Side-chain replacements in a nanobody against a Flavobacteriales protein

The target was the carboxypeptidase regulatory-like domain-containing protein from a Flavobacteriales bacterium.

Target sequence: MNFQPLHKRTLLHTALFILAVTCSLFANAQGHVVFKGSILMANSTNAEVSMIVTDGVDTMDVMIGRHGQYNFAVPANEIVSVIVTSENHITKEIKLDTHNAPEAKGPFARTAQVEFYVELEPQSTTQPMMYSGLAGSIYFAPQGEGVRTMIVPTPQPKNMLVSNTFTAAL

Starting nanobody, numbered sequentially rather than by an antibody scheme: DVQLQESGGGLVQAGGSLRLSCAASGSFLDLVLVGWWRQAPGKEREFVARILDGVKIDLADSVKGRFTISIDSAENTLALQMNRLKPEDTAVYYCFAWRLRSYWGQGTQVTVSS

Here is the predicted structure of the unmutated complex.
């Protein structure tokens, strides 16, 4: 089965049936986590919203519905970045960590689902702003203790984020 | 549509250096995420380096301290300076860019001989 995960080129056409033959040797089958929600913008605009999921292997452009909705899957035991951008808004990068996600077991098990929203803030007209790092993260607590979120509430001026600026020696 | 073209690949001895360049049909300063990925024979493609919003640089742990990524605004190119190259760095290197959708270059071969 080929969920639109970042590793779509490496999975699954064979796993469905090889799993039945060799199940005593597999430590686990790869599960996934479904992330869904909506993008909200503080001021109403016609600007296009773009979202990309990227990890250490590949990238996936995420389709955004006409009401800002999105839905995508990430393989279990992965760490990915989700980057959301729109014209004249502050770009947000959110880390999604699917380690410790509940595993679907048995024929009636449900895939873990996480619903969250992303609010894009208008860009300053006088001093460009950005987050110095992540705007937030979503992860699962160890031992099945549920989903956790961390939100970084305050962006900073771009000229204050330069630890590796090209202003020297360039 | 953005078109990306890599250059600067080749054969180099271990310990040597190469500089890759990526030219774009549009301005790199208008792109939100730009970077380099690589793929060795028989392996999955892997992240090497990226720039987000023109200022936020991230590098894979395997290349930190050896590789540097930059945008040359005068030349409108994305550069990857690769120093102290190892045989493990042998791969096809792909330029990547994103704003409304993703764009990939055709790749340039880097071969590091021992």

All structures and binding outcomes described here were computed, not measured.

Mutant 1. F96W, in the binder's CDR3, ranked far worse than the starting design. F96 had rested against the target's I52 and T59, and with tryptophan there the nanobody could not be placed reliably on the target. Both side chains are aromatic, so the likely difficulty was fitting the larger indole into a space suited to a phenyl ring.

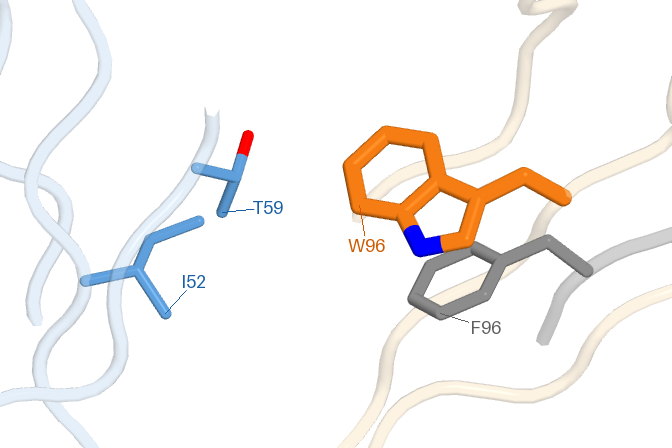
F96W beside target I52 and T59, with the old side chain in gray, the new one in orange and target residues in blue. Dashes in these pictures mark polar contacts in a single prediction; only those that persist from model to model count as bonds in the text.

Mutant 2. R50I, in CDR2, was predicted to weaken binding greatly relative to the starting design. The arginine had formed a salt bridge with target E93, and the mutant gave no trustworthy model of the complex. Isoleucine is short and uncharged, which suggested that a hydrophobic side chain could not substitute for that charge pair.

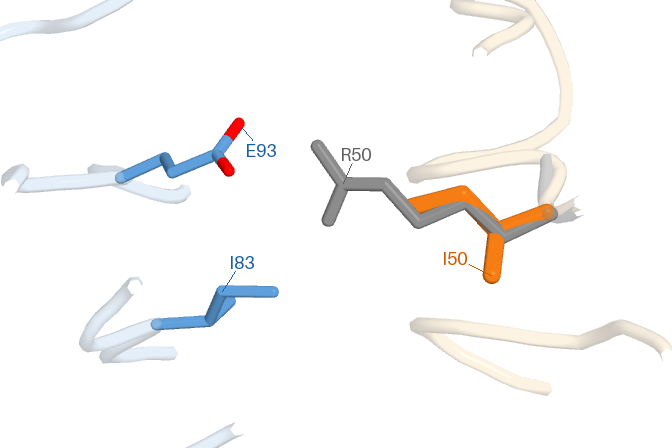
R50I laid onto the earlier design's pose, with target I83 and E93.

Mutant 3. The CDR3 replacement R101L ranked far worse than the starting design. R101 had only grazed target D61, yet with leucine the binding arrangement became uncertain. So marginal a contact did not explain so large a loss.

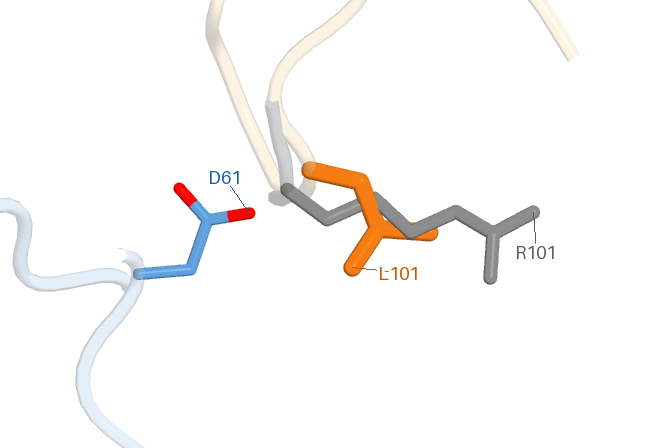
R101L near target D61.

Mutant 4. D53A, in CDR2 of the starting design, was predicted to be very harmful. The aspartate had lain against target M130, and no dependable complex emerged once it was trimmed to alanine. A methyl group may have been too small to maintain the contact, or the negative charge may have mattered.

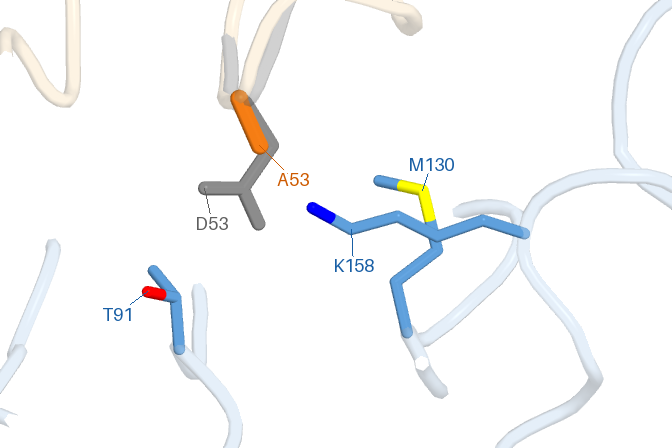
D53A laid onto the earlier design's pose, with target T91, M130 and K158.

Mutant 5. D53K, at the same position, ranked far worse than the starting design. Lysine had ample length to replace the aspartate's contact with target M130, but the prediction settled on no clear placement. Taken with the alanine result, this suggested that the site favored an acid and that reach alone was not enough.

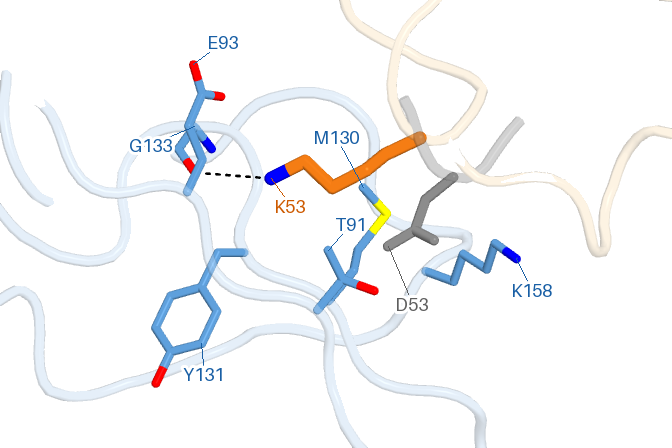
D53K among target residues including T91, E93, M130 and K158.

Mutant 6. D53E ranked better than the starting design and became the running best. The glutamate kept the contact with target M130, touched and hydrogen-bonded to target T91, and formed a salt bridge with target K158. Its extra methylene probably carried the same negative charge within reach of new partners, and the nearby target lysine offered a reason why a positive charge had fared poorly here. The binder's K56 also adjusted, gaining contact with target G133 while losing its contact with M130 and its hydrogen bond to the Y131 backbone.

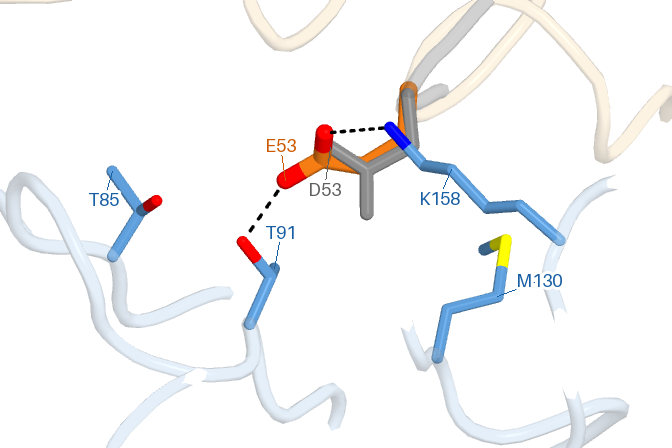
D53E with target T85, T91, M130 and K158.

Mutant 7. L100V and S102D, made together in CDR3, were predicted to weaken binding sharply compared with the running best. L100 had leaned on target E48, and S102 had hydrogen-bonded to target D61 through both backbone and side chain. The mutant had no reliable bound structure. An aspartate beside D61 could have been repelled, and the shorter valine could have fallen away from E48, but the two effects could not be separated.

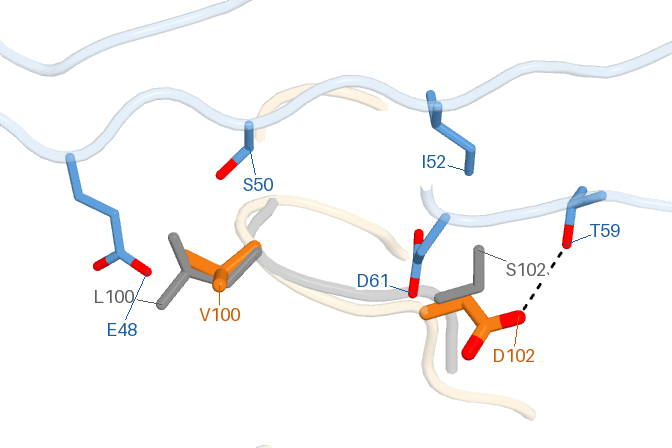
L100V and S102D with target E48, S50, I52, T59 and D61.

Mutant 8. R50Y, in CDR2, ranked far worse than the running best. In that design R50 formed salt bridges with both D55 and E93 of the target, whereas the tyrosine mutant could not be positioned with any certainty. Tyrosine offers bulk and a hydroxyl but, like isoleucine, no positive charge. Both results pointed to a need for a cation between these acids.

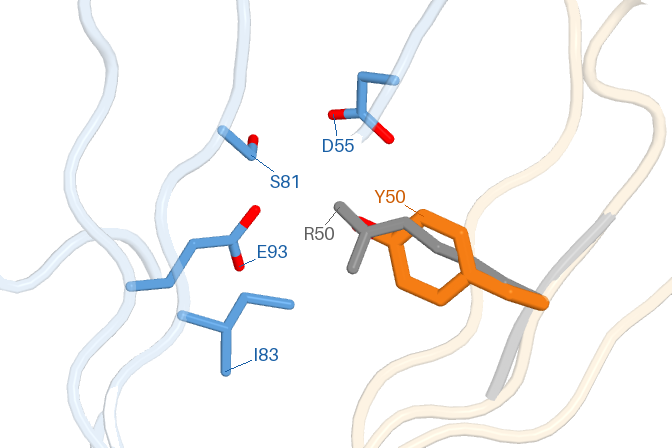
R50Y laid onto the earlier design's pose, with target D55, S81, I83 and E93.

Mutant 9. The pairing of I57V in CDR2 with R101G in CDR3 ranked worse than the running best. I57 had only brushed target T167, as R101 had target D61, and neither new residue held a lasting contact. Elsewhere, the binder's W98 gained a hydrogen bond to target D61, while its R99 lost a backbone hydrogen bond to target S50. Glycine may have loosened CDR3, although neither replacement was tested alone.

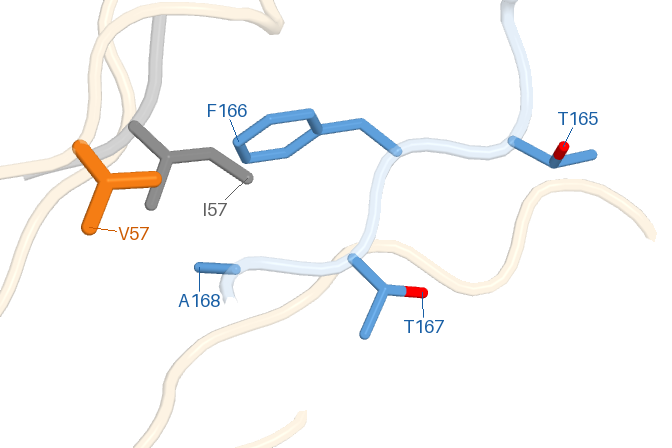
I57V near target T165, F166, T167 and A168.

Mutant 10. E53T and V55T, both in CDR2, were together predicted to be very harmful to the running best. E53 had engaged target T91, M130 and K158, while V55 had sat against a hydrophobic patch of target M130, L161 and V162. No convincing complex was obtained. One threonine removed a charge and the other brought a hydroxyl to a nonpolar surface, so either could have been responsible.

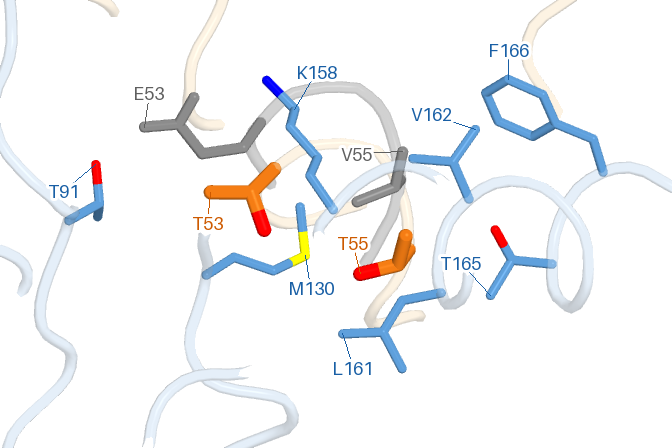
E53T and V55T with target residues including T91, M130, K158, L161 and V162.

Mutant 11. I57T, in CDR2, was predicted to be harmless, ranking about level with the running best, and was not carried forward. The isoleucine's faint contact with target T167 gave way to no persistent contact, and the binder's D58 came close to the like-charged target D55. Position 57 appeared to contribute little, which hinted that the glycine had been the costlier part of mutant 9.

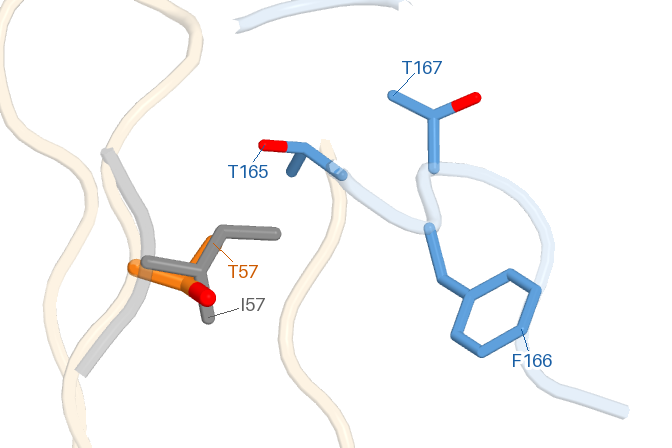
I57T near target T165, F166 and T167.

Mutant 12. L100R, in CDR3, was predicted to strengthen binding and joined D53E in the running best. Leucine had simply rested on target E48, whereas arginine kept that contact and added a salt bridge. Giving this acid a complementary charge was the likely benefit. Farther away, the binder's framework residue F47 regained its packing and backbone hydrogen bond with target G56. Binder R50 lost its salt bridge to target D55, and binder K56 lost its hydrogen bond to the backbone of target G133.

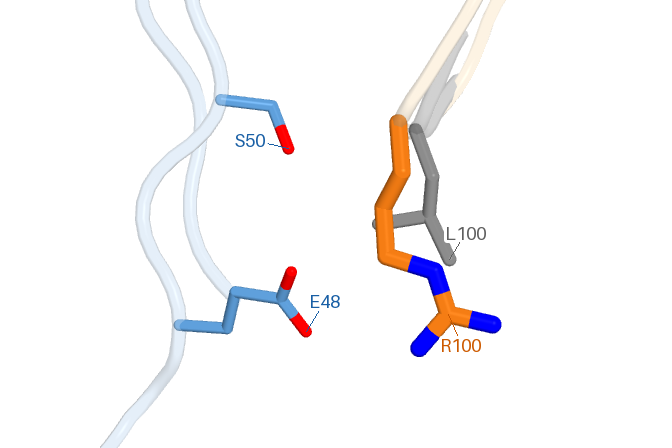
L100R with target E48 and S50.

Mutant 13. E53I in CDR2, combined with R100H in CDR3, ranked far worse than the running best. The old residues had formed salt bridges with target K158 and E48, respectively, and without them the binding mode was unresolved. Isoleucine is nonpolar and histidine is mostly uncharged at neutral pH, so the loss of either charge pair, or both, could have accounted for the result.

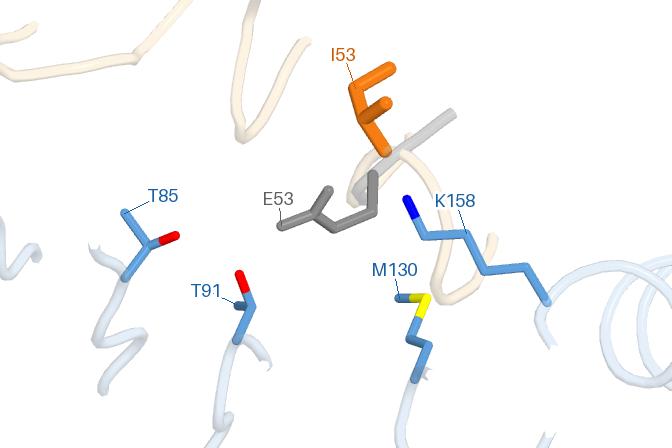
E53I laid onto the earlier design's pose, with target T85, T91, M130 and K158.

Mutant 14. L33P in CDR1 and E53A in CDR2 were jointly predicted to weaken binding greatly relative to the running best. L33 had contacted target I83, and E53 had reached target T91, M130 and K158. The mutant yielded no credible placement. Proline may have distorted the backbone, but alanine at position 53 had already been very unfavorable by itself in the starting design, so the proline's share remained unknown.

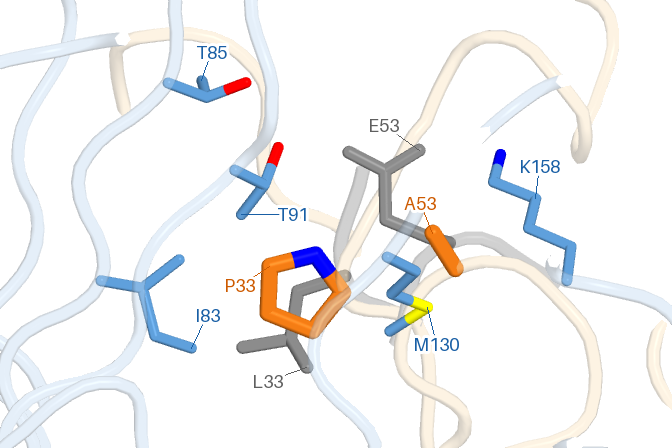
L33P and E53A laid onto the earlier design's pose, with target I83, T85, T91, M130 and K158.

Mutant 15. V32Q, in CDR1, ranked worse than the running best. Glutamine touched target T85 just as valine had, and the contact changes lay elsewhere. Binder F47 traded its packing and backbone hydrogen bond with target G56 for contact with target D55, and binder V55 lost touch with target L161. Meanwhile, binder R50 recovered its salt bridge to target D55, and binder K56 its hydrogen bond to the target's G133 backbone. The longer, polar side chain may have shifted the whole nanobody, though the local contact did not explain the outcome.

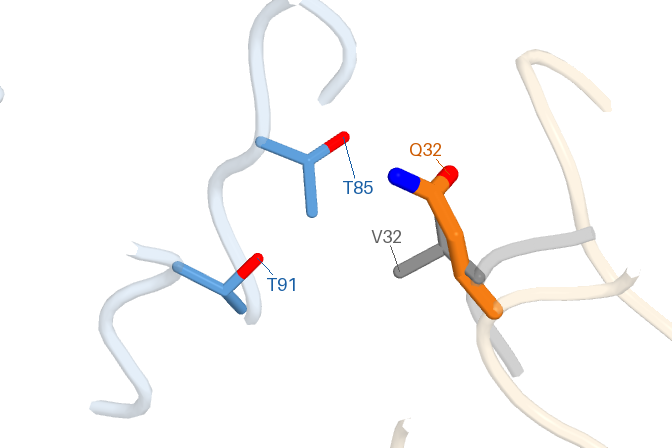
V32Q with target T85 and T91.

Mutant 16. L31M in CDR1 and K56L in CDR2 were together predicted to be helpful, and both entered the running best. Position 31 made no consistent target contact before or after. K56 had formed a salt bridge with target E93 and touched M130 and G133, while leucine gave up the bridge and lay against M130 and S132. The binder's framework residue W104 also gained contact with target T59. A nonpolar side chain beside the target's methionine was a plausible advantage, but neither replacement could be credited separately.

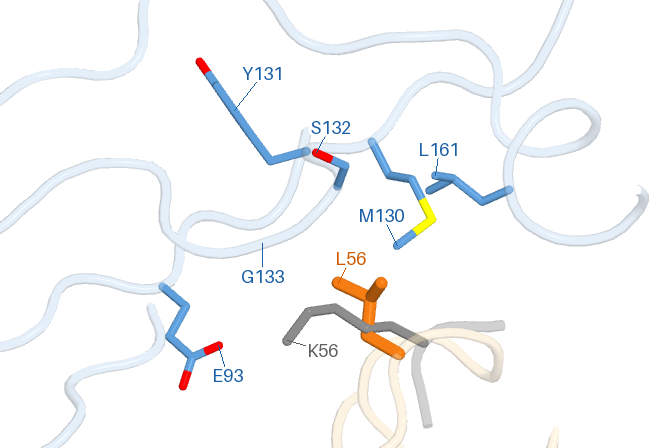
K56L with target E93, M130, Y131, S132, G133 and L161.

The best design overall carried L31M, D53E, K56L and L100R. It ranked far better than the starting design, and its interface was predicted with confidence.

Final sequence: DVQLQESGGGLVQAGGSLRLSCAASGSFLDMVLVGWWRQAPGKEREFVARILEGVLIDLADSVKGRFTISIDSAENTLALQMNRLKPEDTAVYYCFAWRRRSYWGQGTQVTVSS

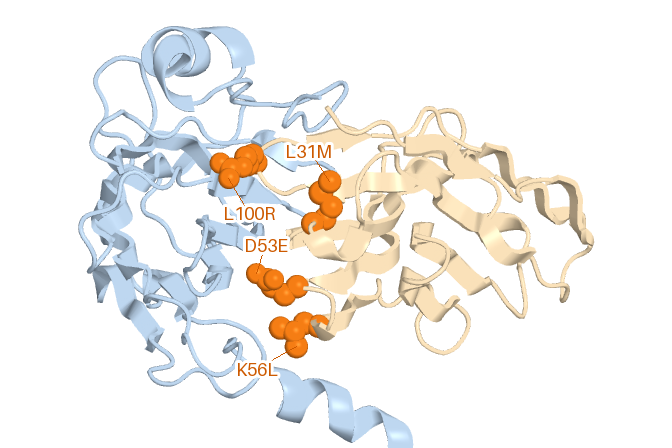
The final complex, with the target in pale blue, the binder in pale orange and the side chains that differ from the start as orange spheres.

Against this target, the predictions favored hydrophobic contact with the strands, flanked by complementary charges. In the final model, binder F96 and W98 covered the region around target I52, with W98 extending to I83 and T85, where binder V32, L33 and L52 also gathered. The framework took part as well, with binder W37 and W104 on target T59 and binder F47 on target G56. Nonpolar V55 and L56 of the binder met the surface around target M130.

Among the polar positions, the predictions favored arginine at binder position 50 for target E93 and at 100 for target E48, alongside the untested pairing of binder R99 with target E87. Binder S102 supplied hydrogen bonds to target D61. Glutamate was the best residue tried at position 53, reaching target T91, M130 and K158, although its link to K158 in the final model was a backbone hydrogen bond rather than a salt bridge.

The predictions disfavored tryptophan at binder position 96, isoleucine or tyrosine at 50, alanine or lysine at 53, and glutamine at 32. An acid at 102, threonine at 55 and proline at 33 were suspect, but appeared only in double mutants. The predictions also favored keeping binder R101, a reminder that a residue with little target contact was not necessarily free to change.